Client: The target is a P-loop containing nucleoside triphosphate hydrolase homologous superfamily domain-containing protein from unclassified Klosneuvirinae.

Target sequence: MNHPKIIGVTGRKFNGKDTIADYLCQNYGYVRIAYADPLKEVCRILFGFDDDQLYGKRKEEIDTRWNVTPRVLFQYIGTDIFRRQIGSVIPNLDDKFWVKCLNETIKMKLNNNPDLKFVVSDIRFQNEIDSLKNEFENVKIIRVNRPSININTSNEHESEMIENLNNIDYEVINDSNVINLYSKIETLFN

Starting minibinder, 65 residues: MKLNPLEQHALRAAKKLKQKVKEYEEQGNEALYQLFKGVLKVTLENYKKIFSKEVYEEIIRRLNQ

The predicted pose of the binder on its target:
């Protein structure tokens, strides 16, 4: 079976999104891209974060230079700085803006190398799915759910948003070990 | 004039933002160009509030070299 040009992955935190994305990158030559990449690059420049702080485990550890975690700064930049301060300079700084950023980046990379395939690892909103499917061909969206770690927390809003997303091509239950998850992903390609 | 380590970090960040603005403008990536242009503007406005007048003016002078 033909491999999708773009695979989007959505799901609650810790449900297996990064595991799926890593598998696709390592075994099928996908390039990982994320809606949060521009925001994280701004934070890299402003705060001197490294890759582990931006994308890895130290995102949750306090940076002693700033006395907050990188996660807190990502949330602050994404809500207070961008919504209030940057919004006065950038017209229509909303979810459509971040969608435009990612779509333009994909288009530019494809102009340079038309054979690239992408995995988008942080889909959270309906307009992200709709935009990918409207702008590109051969787009498939995976929603991953890991029932064993679902938690009623202050993140109920995020959980409701993910569960209500439409235009999902595949539902994947991550209820066992990582090998089982890979096997389910392999079924999607065959 | 000497800048302390925080002030030197601020200058380096502003220079990197200015470079990103140029890069995305040259690439024709309008969305990222507008993003980094806006971030640079707000960052410099915040520097004006955080640093003394003398330090801010020195940062601007070196940024525009």
């Amino acid at each position: 079976m033909n491999h999708p040009k773009i695979i989007g992955v959505t799901g609650r935190k810790f449900n297996g999104k990064d595991t799926i994305a890593d598998y696709l990158c390592q075994n099928y030559g996908y390039v990982r891209i994320a809606y949060a990449d521009p925001l994280k690059e701004v934070c890299r420049i402003l705060f001197g974060f490294d890759d582990d702080q931006l994308y890895g485990k130290r995102k949750e550890e306090i940076d002693t230079r700033w006395n907050v975690t990188p996660r807190v700064l990502f949330q602050y930049i994404g809500t207070d700085i961008f919504r209030r301060q940057i919004g006065s300079v950038i017209p229509n700084l909303d979810d459509k803006f971040w969608v435009k950023c990612l779509n333009e980046t994909i288009k530019m990379k494809l102009n340079n190398n038309p054979d690239l395939k992408f995995v988008v690892s942080d889909i959270r909103f309906q307009n992200e799915i709709d935009s990918l499917k409207n702008e590109f061909e051969n787009v498939k969206i995976i929603r991953v759910n890991r029932p064993s770690i679902n938690i009623n927390t202050s993140n109920e809003h995020e959980s409701e948003m993910i569960e209500n997303l439409n235009n999902i091509d595949y539902e994947v239950i991550n209820d066992s070990n990582v090998i089982n998850l890979y096997s389910k992903i392999e079924t999607l390609f065959n | 004039m000497k800048l302390n380590p925080l002030e030197q970090h601020a200058l380096r960040a502003a220079k990197k933002l200015k470079q990103k603005v140029k890069e995305y403008e040259e690439q024709g990536n309008e969305a990222l160009y507008q993003l980094f242009k806006g971030v640079l503007k707000v960052t410099l406005e915040n520097y004006k509030k955080i640093f003394s007048k003398e330090v801010y003016e020195e940062i601007i002078r070196r940024l525009n070299q």

Consultant: Every structure and every effect on binding here comes from a computer prediction, not a measurement.

Client: What does the first trial, A31S in the binder's helix 2, do?

Consultant: Predicted affinity holds steady, so the starting design remains the baseline. The alanine rests against target K100 and C101. Serine keeps C101, loses K100 and hydrogen-bonds to target E104 through both its hydroxyl and its backbone. Polar groups must give up water to pair with each other, which may explain the lack of a net gain.

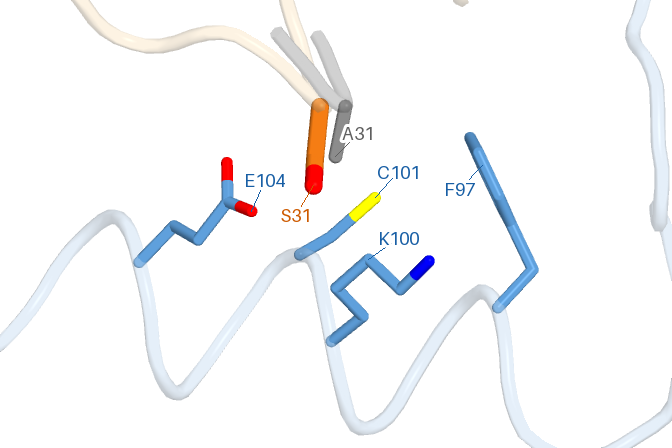
A31S beside target F97, K100, C101 and E104, with the old side chain gray, the new one orange and target residues blue. Dashes in these pictures mark polar contacts in a single prediction; the text goes by what most predictions agree on, which may be fewer bonds.

Client: And L17A, in helix 1?

Consultant: It is predicted to diminish binding severely, and leucine stays. Binder L17 lies against target I45, pairing two branched hydrocarbon side chains. With alanine, the binder cannot be placed reliably on the target. A methyl group is probably too short to cover I45, though the leucine may also support the binder's own fold.

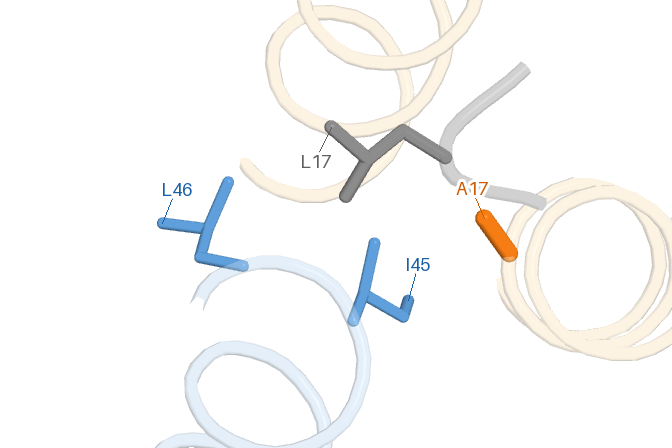
L17A with target I45 and L46.

Client: How does K41R in helix 2 fare?

Consultant: The calculation has no real preference, so the baseline stands. Both long, positive side chains touch target V89, presumably through their hydrocarbon stems. Elsewhere, binder N46 gains a hydrogen bond to target Q85, while binder L35 leaves target P38.

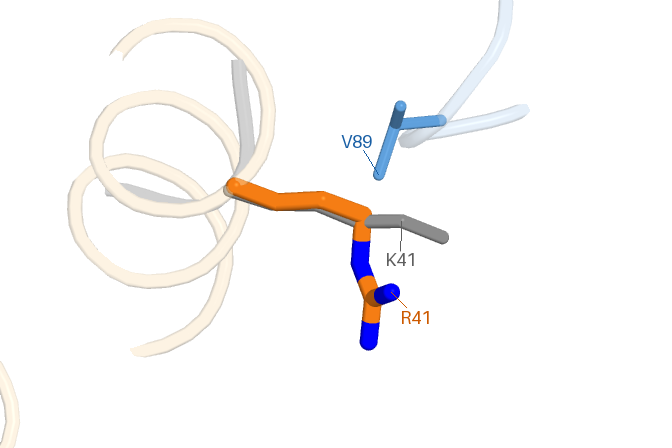
K41R next to target V89.

Client: What about K20Y in helix 1?

Consultant: Predicted affinity falls, and the mutation is dropped. Lysine lies along target E41 and I45 and forms a salt bridge with E41. Tyrosine touches both but offers an uncharged hydrogen bond instead, and binder Q27 loses target M108. The rigid ring may fit less well than a flexible chain, so the salt bridge need not be the explanation.

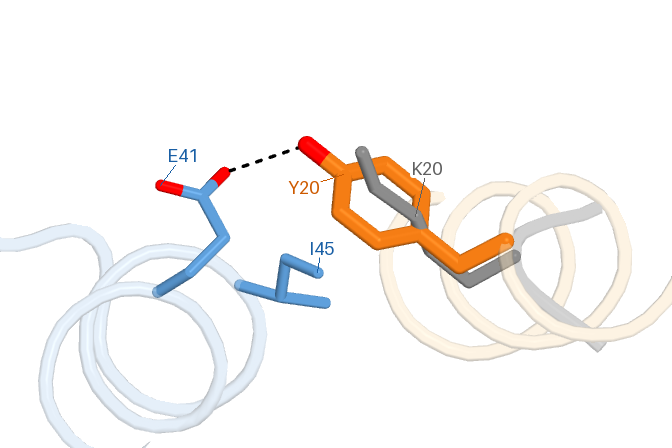
K20Y facing target E41 and I45.

Client: Suppose a trial combines K20R+Q27T+A31N, across helices 1 and 2.

Consultant: Predicted binding is essentially unchanged, and none is kept. Binder R20 only grazes target E41 and I45, without the salt bridge, while T27 loses target M108 and L35 loses target F82. In return, binder N31 meets target F97 and K100 and hydrogen-bonds to E104, and binder L6, Y24 and N29 reach target W66, M108 and E104, respectively. The gains and losses may cancel.

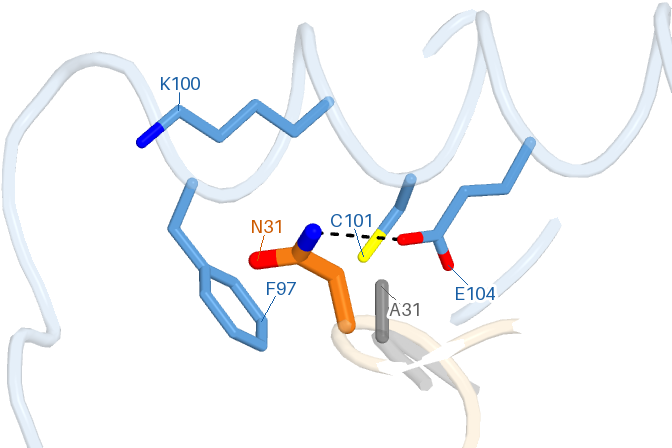
A31N among target F97, K100, C101 and E104.

Client: What happens with Q27M+L35M+N46F, in the same two helices?

Consultant: The calculation strongly disfavors the set, so it is discarded. Binder L35 sits among target P38, F82, F97 and W98, a largely aromatic patch, and methionine trades W98 for V42. Binder M27 hardly reaches target M108, and F46 loses the asparagine's faint contact with target Q85. The new side chains seem to fit poorly despite being hydrophobic, but no single one can be blamed.

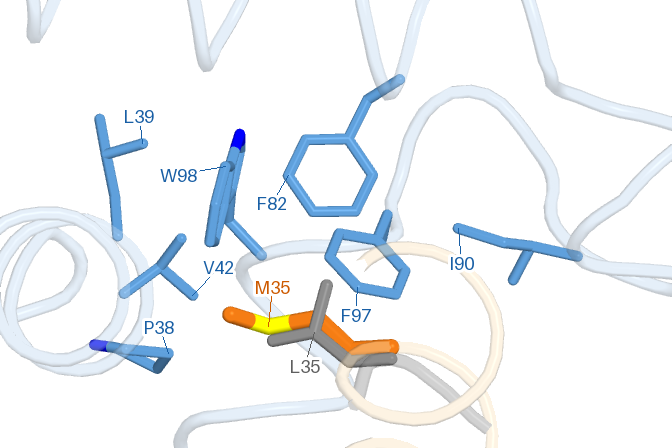
L35M with target P38, V42, F82, F97 and W98.

Client: And N29Y, in the loop between those helices?

Consultant: It is predicted to boost binding and becomes the baseline. Asparagine only skims target E104, T105 and M108, whereas tyrosine settles against E104 and M108. Aromatic rings pair well with methionine, a plausible source of the gain. Binder L6 also picks up target W66, and binder H9 picks up target F47 and W66. The improvement comes even though binder Q27 leaves target M108 and binder K20 loses target E41, salt bridge included.

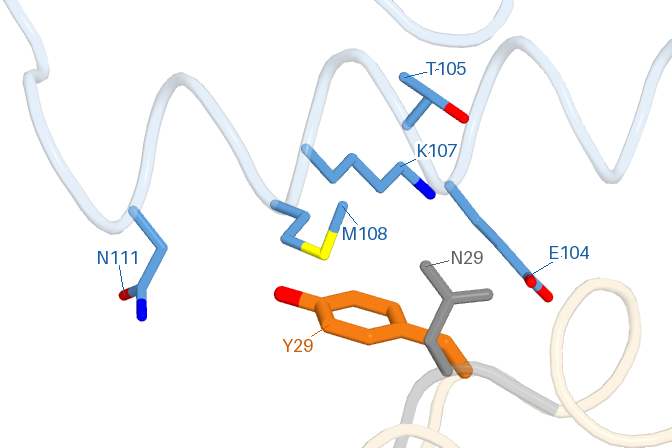
N29Y beside target E104, T105, K107, M108 and N111.

Client: What does I60V in helix 3 do to that baseline?

Consultant: Predicted affinity stays level, so isoleucine remains. Neither side chain has a lasting contact with the target. Binder L35 loses its contact with target C101, apparently at little cost.

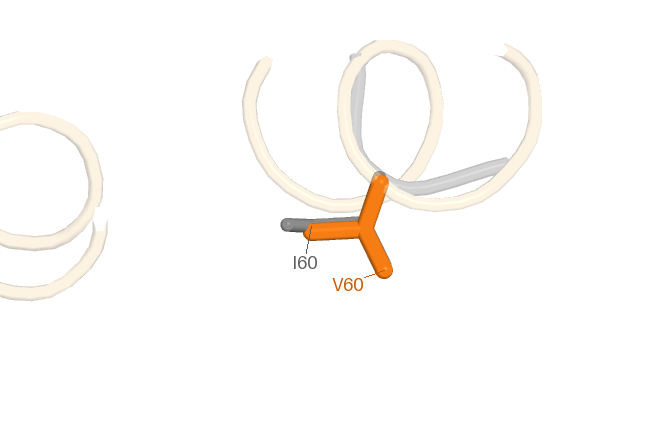
I60V, with no target residue near enough to draw.

Client: How about F36H in helix 2?

Consultant: This mutation is disfavored by the calculation and set aside. Phenylalanine presses on target E41 and V42, while histidine merely brushes V42 and I45. Binder L35 gains target V42 and binder V39 gains target L46, but binder K20 loses target I45. A smaller, more polar ring probably covers this mostly hydrophobic stretch of helix less well.

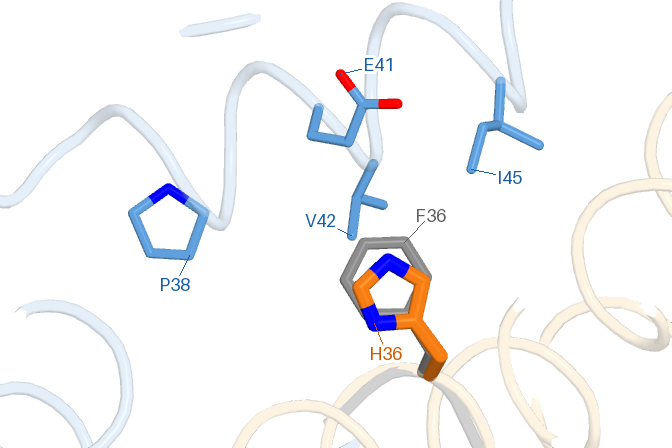
F36H with target P38, E41, V42 and I45.

Client: What comes of L6R+A13P+L35I, in helices 1 and 2?

Consultant: Predicted affinity falls steeply, and the baseline stays. There, binder L6 touches target W66, A13 touches target I45, and L35 touches target F97, W98 and C101. The variant has no dependable bound arrangement to compare. Proline can break a helix, arginine adds charge at a nonpolar contact, and isoleucine branches closer to the backbone than leucine. Any of these could contribute.

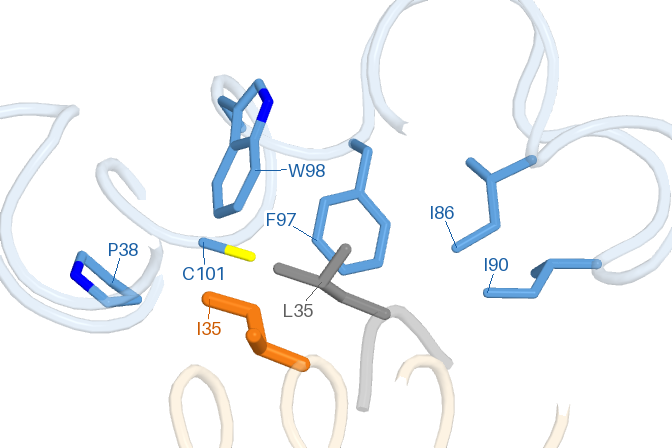
L35I among target P38, I86, I90, F97, W98 and C101.

Client: And L17D+K20L+E30A, also in those helices?

Consultant: Together they are predicted to diminish binding greatly, so none is adopted. In the baseline, binder L17 and K20 both lean on target I45, and binder E30 makes a backbone hydrogen bond to target E104. Where the variant would sit is uncertain. Charged aspartate is a poor partner for isoleucine, and L17A also points to position 17, but this trial does not isolate it.

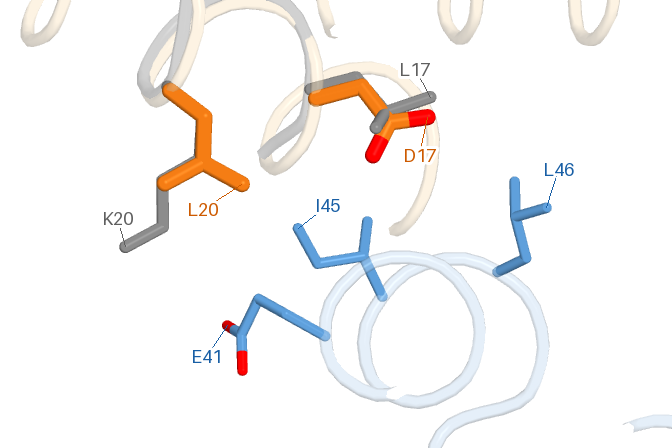
K20L and L17D laid onto the earlier design's pose, near target E41, I45 and L46.

Client: What does Q27N in helix 1 give?

Consultant: It makes no appreciable difference to predicted binding and is not retained. Glutamine only grazes target M108 in this baseline, and the shorter asparagine has no persistent contact, so there seems little to lose. Binder L35 also slips off target C101.

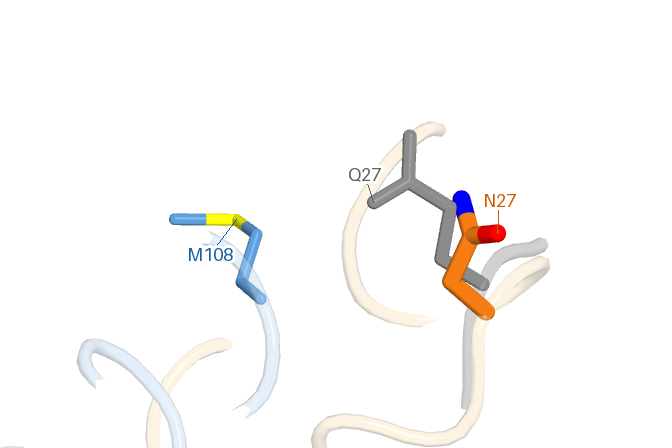
Q27N near target M108.

Client: How does K20E+A31K+L35I, spanning helices 1 and 2, turn out?

Consultant: It is heavily disfavored by the calculation and dropped. No trustworthy complex emerges, so only the old contacts offer clues. Binder K20 touches target I45, A31 nestles against target F97, K100 and C101, and L35 meets target F97, W98 and C101. The new glutamate could repel target E41, and the new lysine could crowd or repel target K100. L35I now appears in two large losses, though never alone.

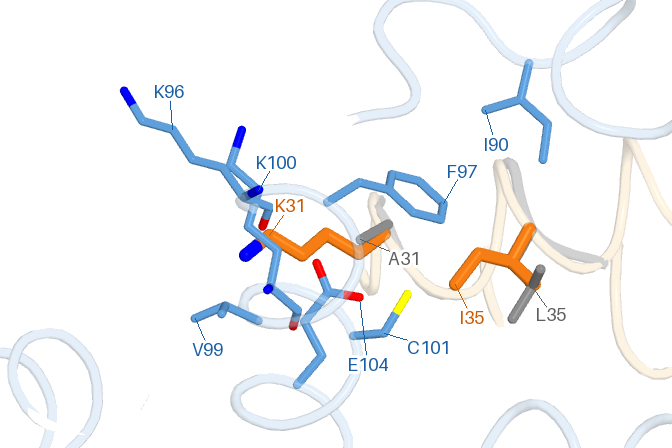
L35I and A31K laid onto the earlier design's pose, with target I90, F97, K100, C101 and E104.

Client: What about V39A in helix 2?

Consultant: Predicted affinity is about the same, and valine stays. Valine touches target V42, while alanine touches V42 and I86. Binder A13 also gains target L46, and binder L35 gains target I86. The interface may settle a little to accommodate the smaller side chain.

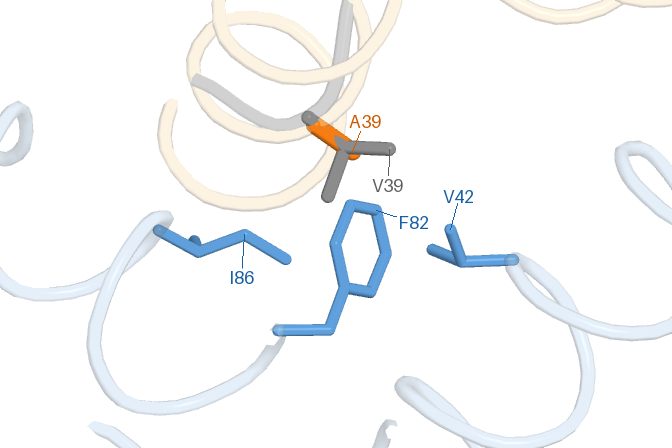
V39A with target V42, F82 and I86.

Client: And A31S+K37H+K41I, all in helix 2?

Consultant: Predicted affinity rises, and all three join N29Y in the baseline. Binder S31 gives up target F97, keeps K100, C101 and the backbone hydrogen bond to E104, and adds a side-chain bond to E104. Binder position 37 has no stable target contact before or after, and I41 touches target V89 less than lysine does. Binder F36 gains target I45, while L35 loses target C101. A31S alone is neutral in the starting design, and the contacts do not settle which mutation matters here.

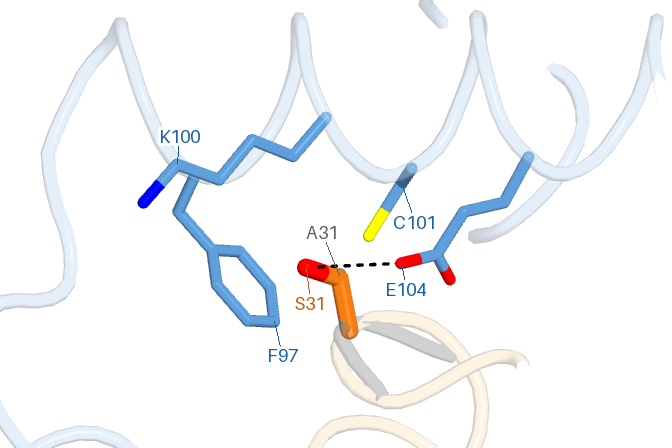
A31S alongside target F97, K100, C101 and E104.

Client: What is the result for K16R+F36H+V39A, in helices 1 and 2?

Consultant: The combination is predicted to diminish binding and is not kept. Binder R16 barely reaches target I45, which lysine rests on, and binder A13 shifts from target I45 to L46. Of the phenylalanine's target partners, E41, V42 and I45, histidine keeps only V42. Binder A39 loses target I86 and just skims V42. Thinner hydrophobic coverage is a likely cause, in line with the earlier F36H trial.

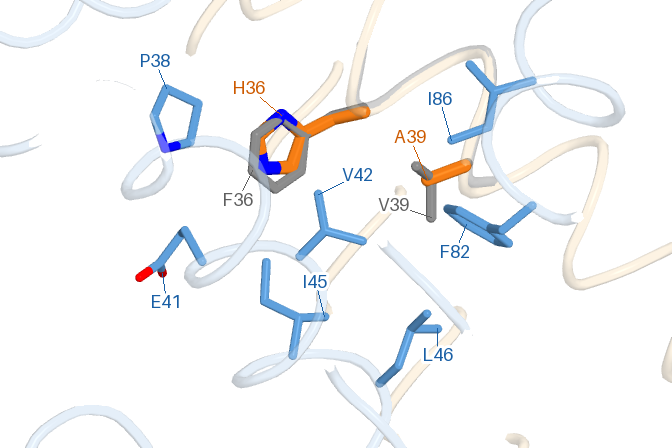
F36H and V39A with target E41, V42, I45, L46, F82 and I86.

Client: How about K16R+L32I+F36L, in the same helices?

Consultant: Predicted affinity falls sharply, so the baseline holds. There, binder K16 touches target I45, F36 covers target E41, V42 and I45, and L32 lies against target C101 and E104, with a backbone hydrogen bond to the latter. The variant cannot be positioned with confidence. Each mutation preserves charge or hydrophobic character, which suggests that shape matters at one or more of these sites.

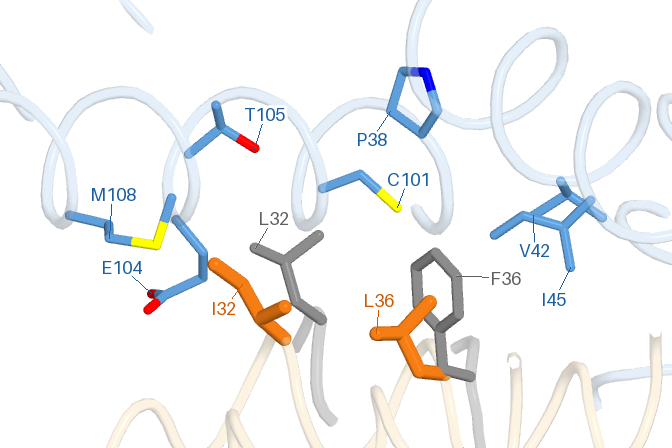
L32I and F36L with target P38, V42, I45, C101, E104 and M108.

Client: What does F36H do by itself on this baseline?

Consultant: The calculation again disfavors it, and phenylalanine stays. Histidine loses target E41 and keeps only a light touch on V42 and I45. Binder L35, V39 and I41 gain target C101, L46 and V89, respectively, but these additions apparently cannot replace the larger nonpolar ring.

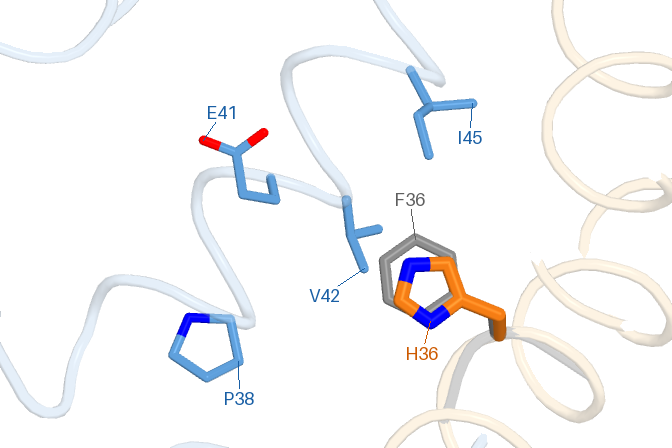
F36H beside target P38, E41, V42 and I45.

Client: Which design is best overall?

Consultant: It is N29Y+A31S+K37H+K41I. Its predicted binding is far better than that of the starting design, and its interface is modelled with confidence.

Final sequence: MKLNPLEQHALRAAKKLKQKVKEYEEQGYESLYQLFHGVLIVTLENYKKIFSKEVYEEIIRRLNQ

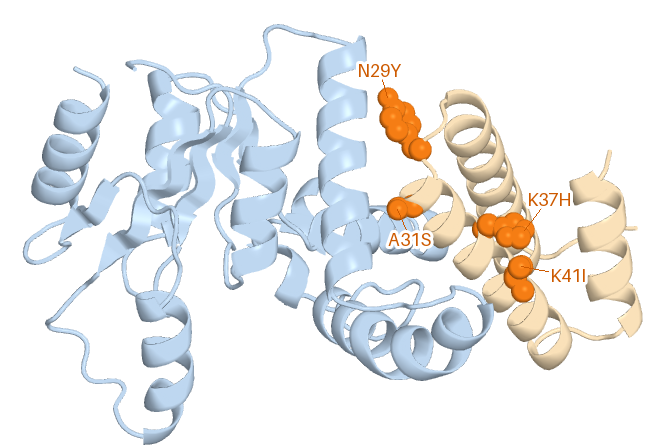
The whole final complex, with the target pale blue, the binder pale orange and side chains that differ from the start as orange spheres.

Client: So what does this target want from a binder?

Consultant: The predictions favor close hydrophobic coverage of its helices. Target I45 is surrounded by binder A13, K16, L17, K20 and F36. The clearest evidence is for a sizeable aliphatic side chain at binder position 17 and a nonpolar aromatic ring at 36. Binder L35 meets target P38, F97 and W98, and every set that replaces it is strongly disfavored, although its own role is never isolated. Binder V39 and V42 cover target I86, while binder L6 and H9 meet target W66.

Around the binder's loop, the predictions favor tyrosine at 29 against target E104 and M108. The backbone of binder residues 30 to 32 hydrogen-bonds to target E104, as does the hydroxyl of S31, which is favored together with H37 and I41. A salt bridge to target E41 appears dispensable, and conservative single changes at binder positions 27, 39, 41 and 60 matter little.

The calculations argue against alanine at binder position 17, tyrosine at 20 and histidine at 36. Less directly, through combined mutations, they warn against proline within helix 1, negative charge at 17 or 20, lysine at 31, and assuming that one hydrophobic shape can stand in for another at 32, 35 or 36.